The target is the Antitoxin Xre/MbcA/ParS-like toxin-binding domain-containing protein.

Target sequence: MNGQPINDQAWAAIRTEFTLPTLQQVRRRLSELMEDPEPVMRQLVRVFIDDGTFCPGFQFLPGGQLHPQVIELFGHALELDIPHNYFTLWMVTPSRALAGDRPVDHLKGDPAPLLRALESYRWR

Starting binder sequence: SIADMTYEQAMAELKKILDEAAKLPKTDQEKATLKNLQDRYRAAKTEEEAQTTLFYLAFHHDHLLDQ

The two are predicted to dock like this:
């Protein structure tokens, strides 16, 4: 992996807007909501920061299921060899391909513009 | 379930928990987490926003309230 380091202010901004629980906090919460959390746990977008593994809050619906468009986009990001941390950054970064909007603000609309924006993302 | 709450139910539960959390001693990280959730609470205008904020709070419940 040869991308530029993601600075601490980017993670702080995500923590502020969407929260950034640890993987353990997520497992604990999902275990309270469902008998078997492992199917959801296997699909998580995870980010790796210094000494921990965290899960951006924007992927969760209030019942504990994952947002289907986020998980679909993440699947495509993995096919494009985009690392987890850079996919998460892309989700919260204003994009010219979206007329200056962030992908996270387009999750209720047509997925085609999001997929095109992801395909044009140059994370290196 | 949070997903079944109305805006009013979710906002009332948020206020209750956030007010309780504010009374307890906190580390700097816990203070920052609480402030972020309080800011979301004050900004929440839709049922979805209120439910989401309550769900985010639930991830941190033990850190904010476990004394």
């Amino acid at each position: 992996m040869n991308g530029q380091p993601i600075n601490d202010q980017a993670w702080a901004a995500i923590r502020t807007e969407f929260t950034l629980p640890t993987l353990q906090q997520v497992r604990r919460r999902l275990s309270e909501l469902m008998e078997d959390p492992e199917p959801v746990m296997r699909q998580l977008v995870r980010v790796f920061i210094d000494d921990g593994t965290f899960c951006p809050g924007f992927q969760f619906l209030p019942g504990g299921q994952l947002h289907p468009q986020v998980i679909e986009l993440f699947g495509h990001a993995l096919e494009l060899d985009i690392p987890h941390n850079y996919f998460t950054l892309w989700m919260v970064t204003p994009s010219r391909a979206l007329a200056g909007d962030r992908p996270v603000d387009h999750l209720k609309g047509d997925p085609a513009p999001l997929l095109r924006a992801l395909e044009s993302y140059r994370w290196r | 379930s949070i997903a079944d709450m109305t805006y009013e139910q979710a906002m009332a539960e948020l206020k209750k928990i956030l007010d309780e959390a504010a009374k307890l001693p906190k580390t700097d990280q816990e203070k920052a987490t609480l402030k972020n959730l309080q800011d979301r609470y004050r900004a929440a205008k839709t049922e979805e926003e209120a439910q989401t904020t309550l769900f985010y709070l639930a991830f941190h419940h033990d850190h904010l309230l476990d004394q």

All structures and binding outcomes described here come from computation, not experiment.

## Round 1: N36→S and A58→S

Binder N36, in helix 2, rests against target T16, and binder A58, in helix 3, against target R29. Replacing both with serine is predicted to improve binding, and this design becomes the reference. Both contacts persist, and S58 adds a hydrogen bond to R29. That bond may contribute, although neither replacement is tested alone.

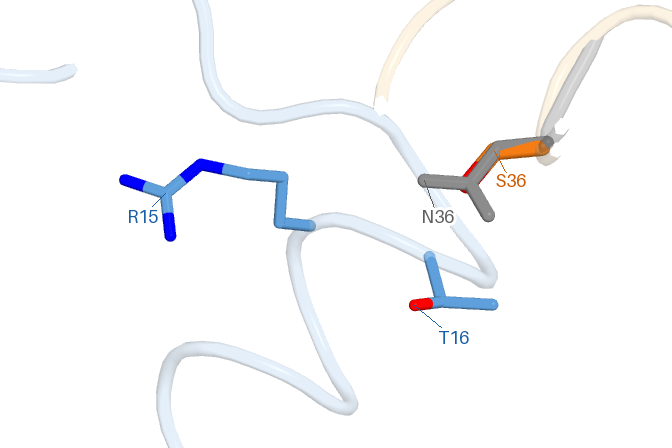
N36→S near target R15 and T16, with the old side chain gray, the new one orange and target residues blue. In every panel, a dashed line is a polar contact in that particular model; some don't hold up in repeat predictions, and the text doesn't count them.

## Round 2: Q51→A and D62→T

In binder helix 3, Q51 lies against target P62 and D62 forms a salt bridge with target R28. The replacements are predicted to impair binding severely and are discarded. A51 still reaches the proline, but T62 has no lasting contact, and binder H60 loses its hydrogen bond to target Q25. Losing the charge pair is a plausible cause, though the shorter side chain at 51 may also matter.

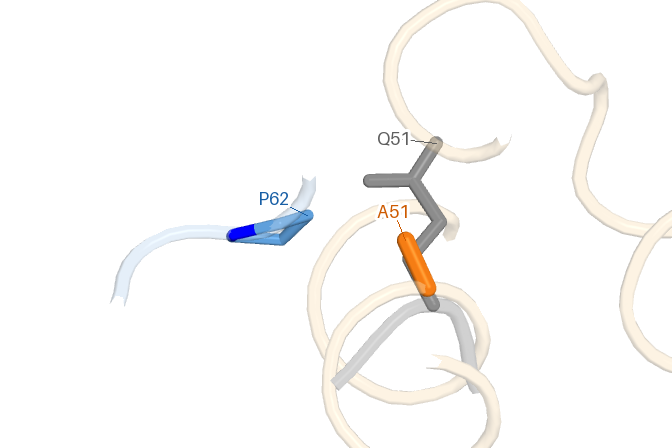
Q51→A beside target P62.

## Round 3: L37→K and R40→K

In binder helix 2, L37 has no persistent target contact, while R40 hydrogen-bonds to the backbone of target E17. With lysine at both, binding is predicted to be impaired, and the reference stands. K37 bonds to the backbone of T16 and E17, but K40 only grazes E17, and binder F59 and H63 lose hydrogen bonds to target Q25. The gains along helix 2 apparently fail to offset these losses.

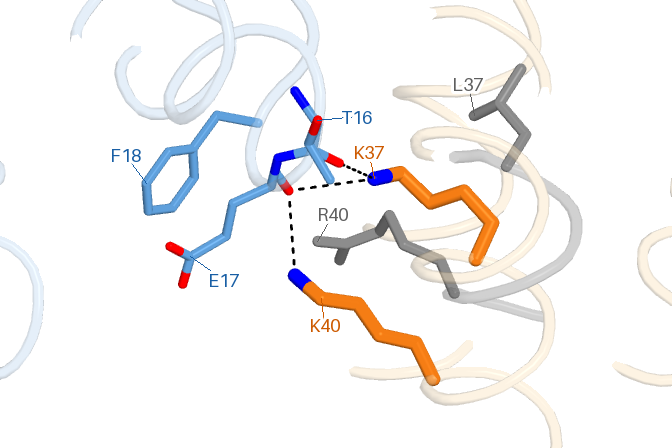
L37→K and R40→K with target T16, E17 and F18.

## Round 4: F59→K

Binder F59, in helix 3, nestles among target P21, V26, R29 and F60, and its backbone bonds to Q25. Lysine here is predicted to impair binding greatly and is rejected. The variant cannot be placed reliably on the target. A positive charge probably suits neither this largely nonpolar pocket nor the neighbouring arginine.

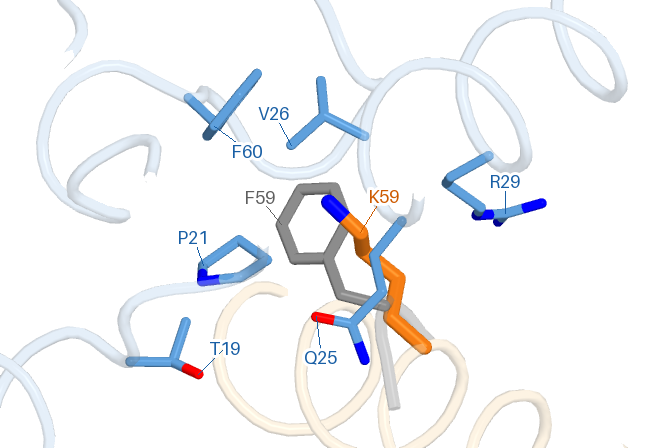
F59→K laid onto the earlier design's pose, with target P21, V26, R29 and F60.

## Round 5: E48→L

Binder E48, in helix 3, pairs with the positive charge of target K108. The replacement is predicted to impair binding, so glutamate stays. L48 leans on target P62 instead, and the backbone bond from binder F59 to target Q25 disappears. The new nonpolar contact seems a poor exchange for the salt bridge.

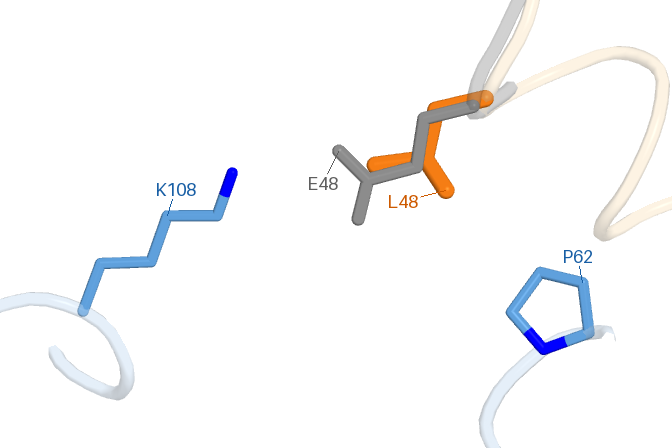
E48→L with target P62 and K108.

## Round 6: F59→Y and H63→E

Binder F59 occupies the target pocket around P21 and V26, and binder H63, a turn further along, touches and hydrogen-bonds to target Q25. Together the replacements are predicted to impair binding sharply, and neither is kept. No dependable binding arrangement emerges, so the contacts cannot show whether the added hydroxyl, the added charge or both are responsible.

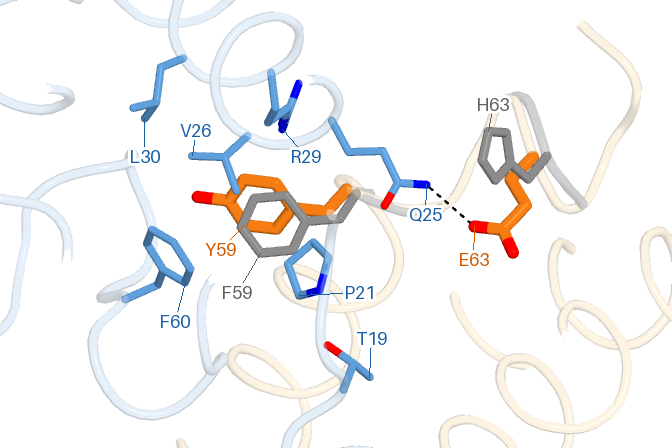
F59→Y and H63→E with target P21, Q25, V26, R29 and F60.

## Round 7: Y56→K

Binder Y56, in helix 3, covers target F18, T19 and G57 and hydrogen-bonds to the G57 backbone. Lysine is predicted to impair binding, leaving the reference unchanged. Of these partners K56 retains only F18, and binder H60 loses its bond to target T19. A flexible, charged chain probably covers this patch less well than a flat ring.

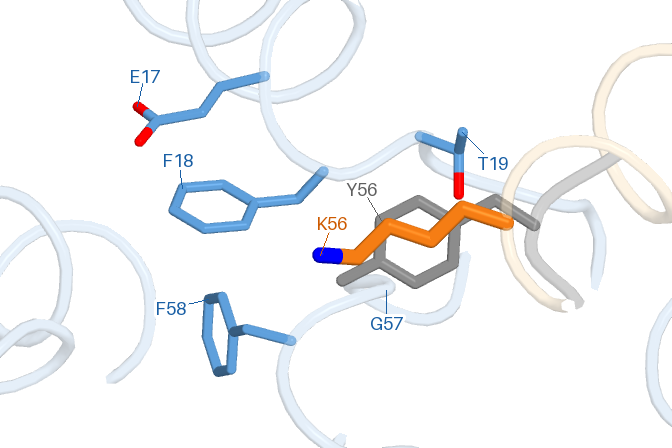
Y56→K with target F18, T19 and G57.

## Round 8: E48→F and Y56→K

These replacements involve binder E48, the partner of target K108, and binder Y56, which lies over target F18, T19 and G57. The pair is predicted to impair binding heavily and is dropped. Its position on the target is uncertain. The penalty exceeds that of Y56→K alone, suggesting an additional cost from exchanging the salt bridge for a bulky ring.

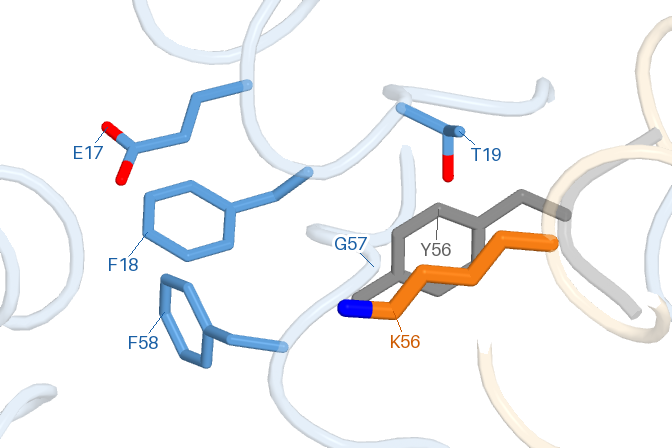
Y56→K with target F18, T19, G57 and F58.

## Round 9: H60→F

Binder H60, in helix 3, hydrogen-bonds to target T19 and Q25 and touches P21. Phenylalanine is predicted to improve binding, giving a new reference. The new ring merely brushes T19, and binder Y56 loses its bond to target G57. Meanwhile binder Q29, in helix 2, meets target A12 and R15 and bonds to T16. Similar Q29 contacts appear in rounds 3 and 7, so the contacts do not readily explain the gain.

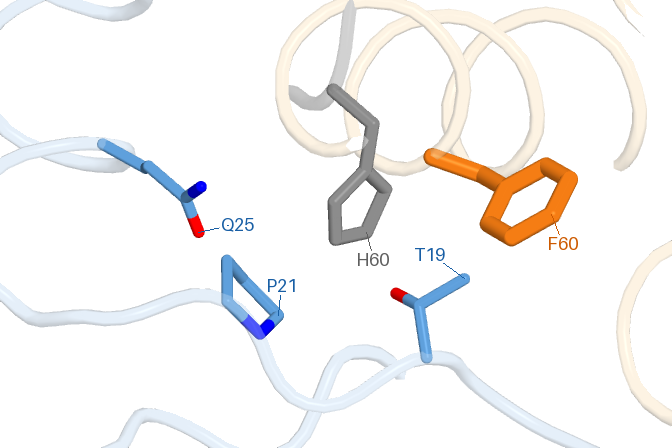
H60→F with target T19, P21 and Q25.

## Round 10: Q51→W and D66→W

Binder Q51 adjoins target P62, while binder D66, at the end of helix 3, hydrogen-bonds to target Q25 and forms a salt bridge with R28. Tryptophan at both is predicted to impair binding and is not adopted. W66 only skims R28, which pairs with binder D62 instead. W51 touches target P62, but binder A3 and F55 no longer do. Crowding at the proline and the loss of aspartate's polar bonds could each contribute.

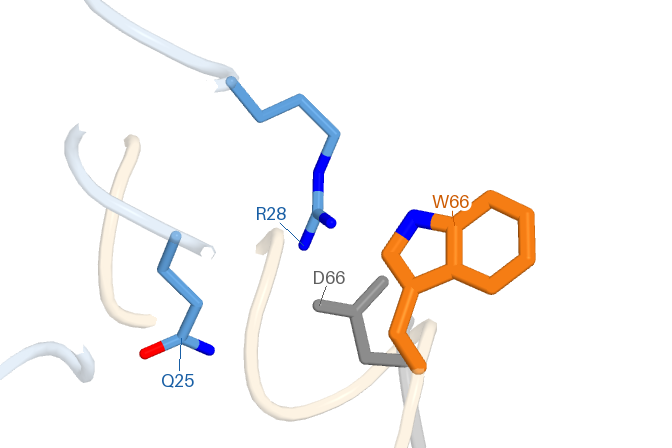
D66→W with target Q25 and R28.

## Round 11: F59→Y

Binder F59, seated against target P21, V26, R29 and F60, is now replaced with tyrosine on its own. This is predicted to impair binding severely, and phenylalanine remains. Y59 has the same neighbours, although binder S58 loses its backbone bond to target R29 and some more distant contacts shift. The pocket probably lacks room or a bonding partner for the hydroxyl, which could also account for round 6.

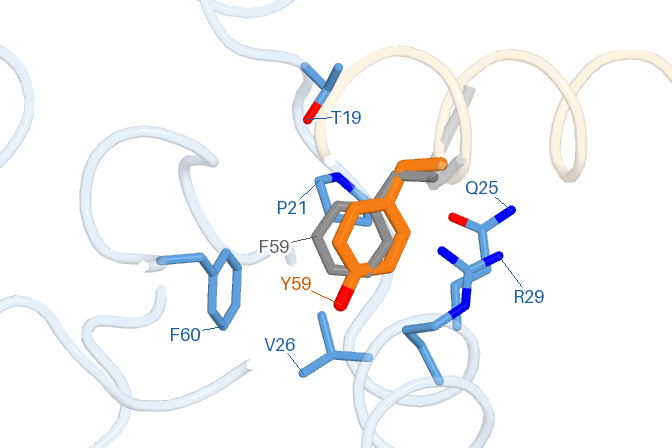
F59→Y with target P21, V26, R29 and F60.

## Round 12: S58→K and F59→L

The backbone of binder S58 bonds to target R29, next to the pocket holding binder F59. Predicted binding is essentially unchanged by the replacements, and the reference is retained. K58 lies against R29 despite their like charges, while L59 contacts target P21 and R29 but no longer V26 or F60. Set against the lysine and tyrosine variants at 59, this suggests that nonpolar character matters more there than an aromatic ring.

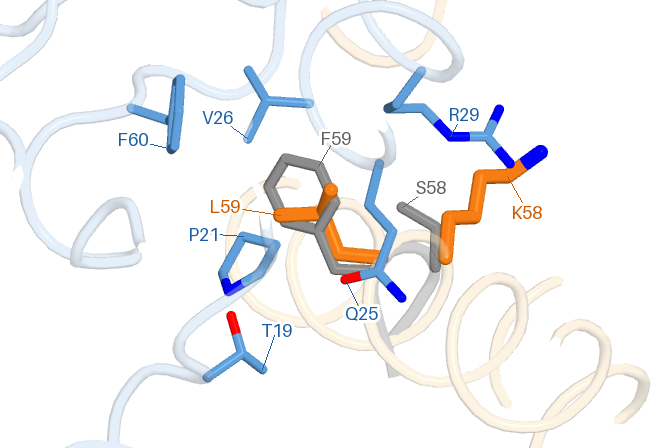
S58→K and F59→L with target P21, V26, R29 and F60.

## Round 13: A3→Y and T33→D

Binder A3, in the N-terminal loop, touches target P62, and binder T33, in helix 2, bonds to the backbone of target R15. The combination is predicted to impair binding and is set aside. Y3 contacts target G63 instead, D33 bonds to target T16, and binder Q29 loses contact with target A12 and R15. Helix 2 may sit less favorably, but the replacements' effects cannot be separated.

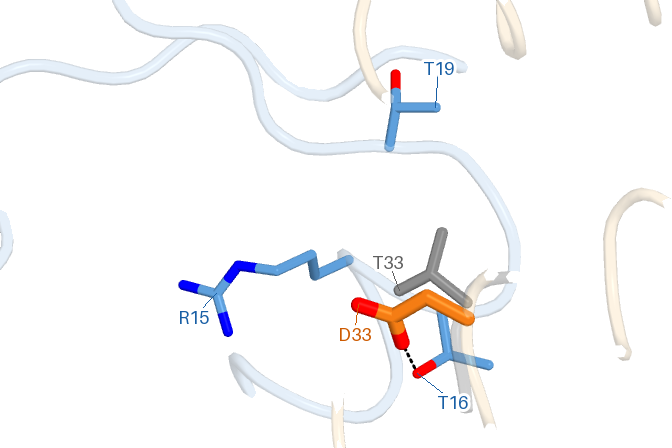
T33→D with target R15, T16 and T19.

## Round 14: P25→V and R40→Q

Binder P25, in a loop, makes no sustained target contact, and binder R40 bonds to the backbone of target E17. These replacements are predicted to improve binding, and both enter the reference. V25 likewise stays clear of the target, Q40 preserves the bond without a charge, and binder Y56 gains contact with target F58. A subtle change in the binder's shape is possible, but the contacts give no clear explanation.

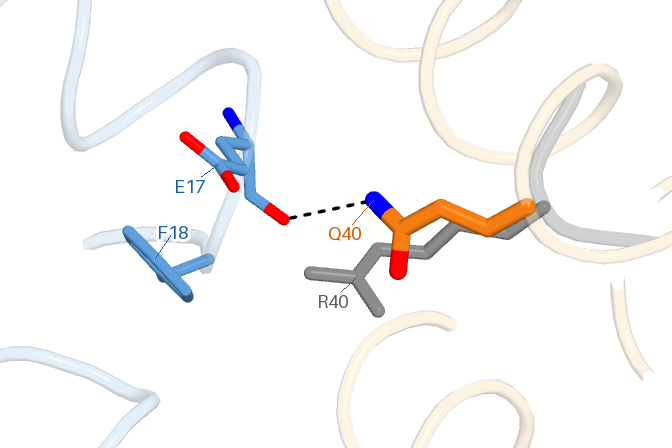
R40→Q with target E17 and F18.

## Round 15: F55→T and Y56→F

In binder helix 3, F55 contacts target L33, F60, P62 and G64, while Y56 contacts target F18, G57 and F58. The replacements leave predicted binding about level and are not carried forward. F56 keeps the same partners, whereas T55 only lightly touches target F60, L61 and P62. Unless opposing effects cancel, neither the ring at 55 nor the hydroxyl at 56 appears essential.

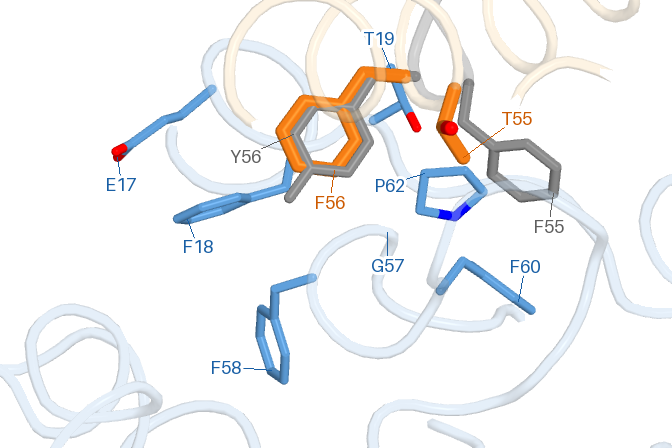
F55→T and Y56→F with target F18, G57, F58, F60 and P62.

## Round 16: T52→M and F55→I

Binder T52, in helix 3, grazes target P62, near where binder F55 meets the same target loop and L33. Little change in binding is predicted for this pair, so the reference holds. M52 makes only slight contact, I55 settles against target F60, L61 and P62, and binder Y56 loses target F58. This loop again seems to accept different side chains at 55.

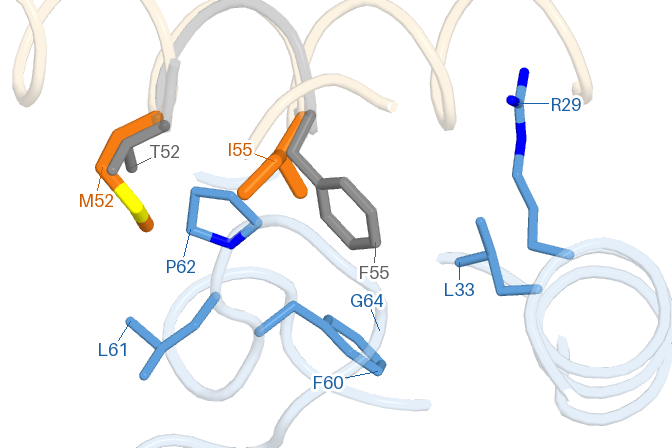
T52→M and F55→I with target L33, F60, L61 and P62.

## Round 17: A32→S and Y56→D

Binder A32, in helix 2, brushes target T16, and binder Y56 lies across target F18, G57 and F58. The replacements are predicted to impair binding and are discarded. S32 remains marginal, while D56 makes only faint contact with target F18, T19 and G57. Loss of the ring is the likelier cause, consistent with the lysine and phenylalanine variants, though it is not isolated here.

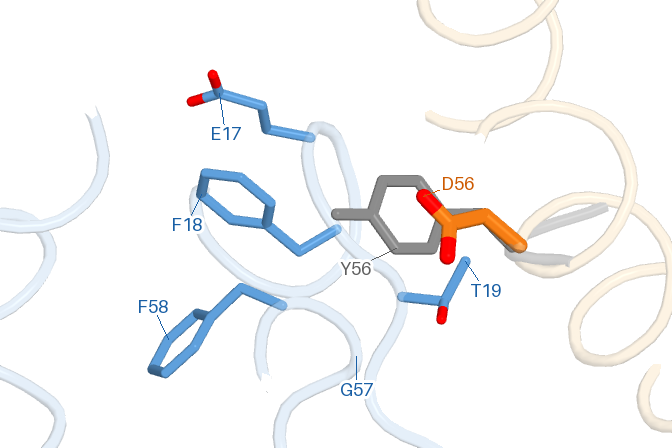
Y56→D with target F18, T19, G57 and F58.

## Round 18: S36→F and Q51→F

Binder S36 touches target T16 and bonds to its backbone, and binder Q51 borders target P62. Phenylalanine at both is predicted to impair binding, and the reference stays. F36 contacts target T16 and E17 without the bond, and binder Q40 loses its bond to E17. F51 touches target P62, but binder A3 and F55 lose it, as in round 10. Either ring may be crowding out its neighbours.

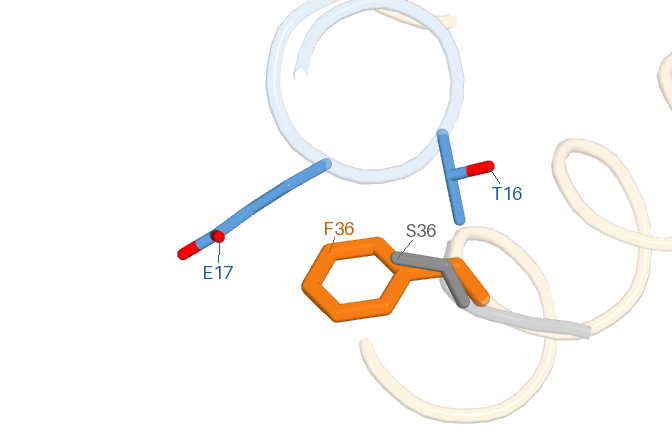
S36→F with target T16 and E17.

## The resulting design

The best design is the reference from round 14, carrying P25→V, N36→S, R40→Q, A58→S and H60→F. Its interface is modelled with confidence, and it is predicted to bind far better than the starting design.

Final binder sequence: SIADMTYEQAMAELKKILDEAAKLVKTDQEKATLKSLQDQYRAAKTEEEAQTTLFYLSFFHDHLLDQ

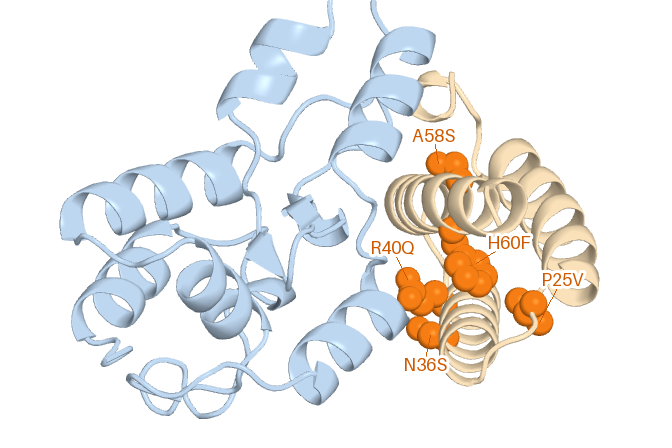
The whole final complex, with the target pale blue, the binder pale orange and side chains that differ from the start as orange spheres.

## What the target favors

The predictions favor a nonpolar core on binder helix 3. Position 59 suits phenylalanine in the pocket of target P21, V26, R29 and F60. Leucine is tolerated alongside K58, but tyrosine and lysine are strongly disfavored. Position 56 suits an aromatic ring over target F18, G57 and F58, rather than a charged side chain. Position 55 appears more permissive, and phenylalanine is preferred to histidine at 60 despite little direct contact.

Around this core, the predictions favor acidic binder residues: E48 facing target K108, D62 near target R28 and R29, and D66 facing target Q25 and R28. Only position 48 is tested alone, but every variant removing one of these charges is predicted to impair binding.

Along binder helix 2, the favored design uses the neutral polar residues Q29, T33, S36 and Q40 to hydrogen-bond with target R15 through E17, largely through the target's backbone. Paired replacements also caution against large rings at binder positions 36 and 51, where added bulk accompanies the loss of neighbouring contacts.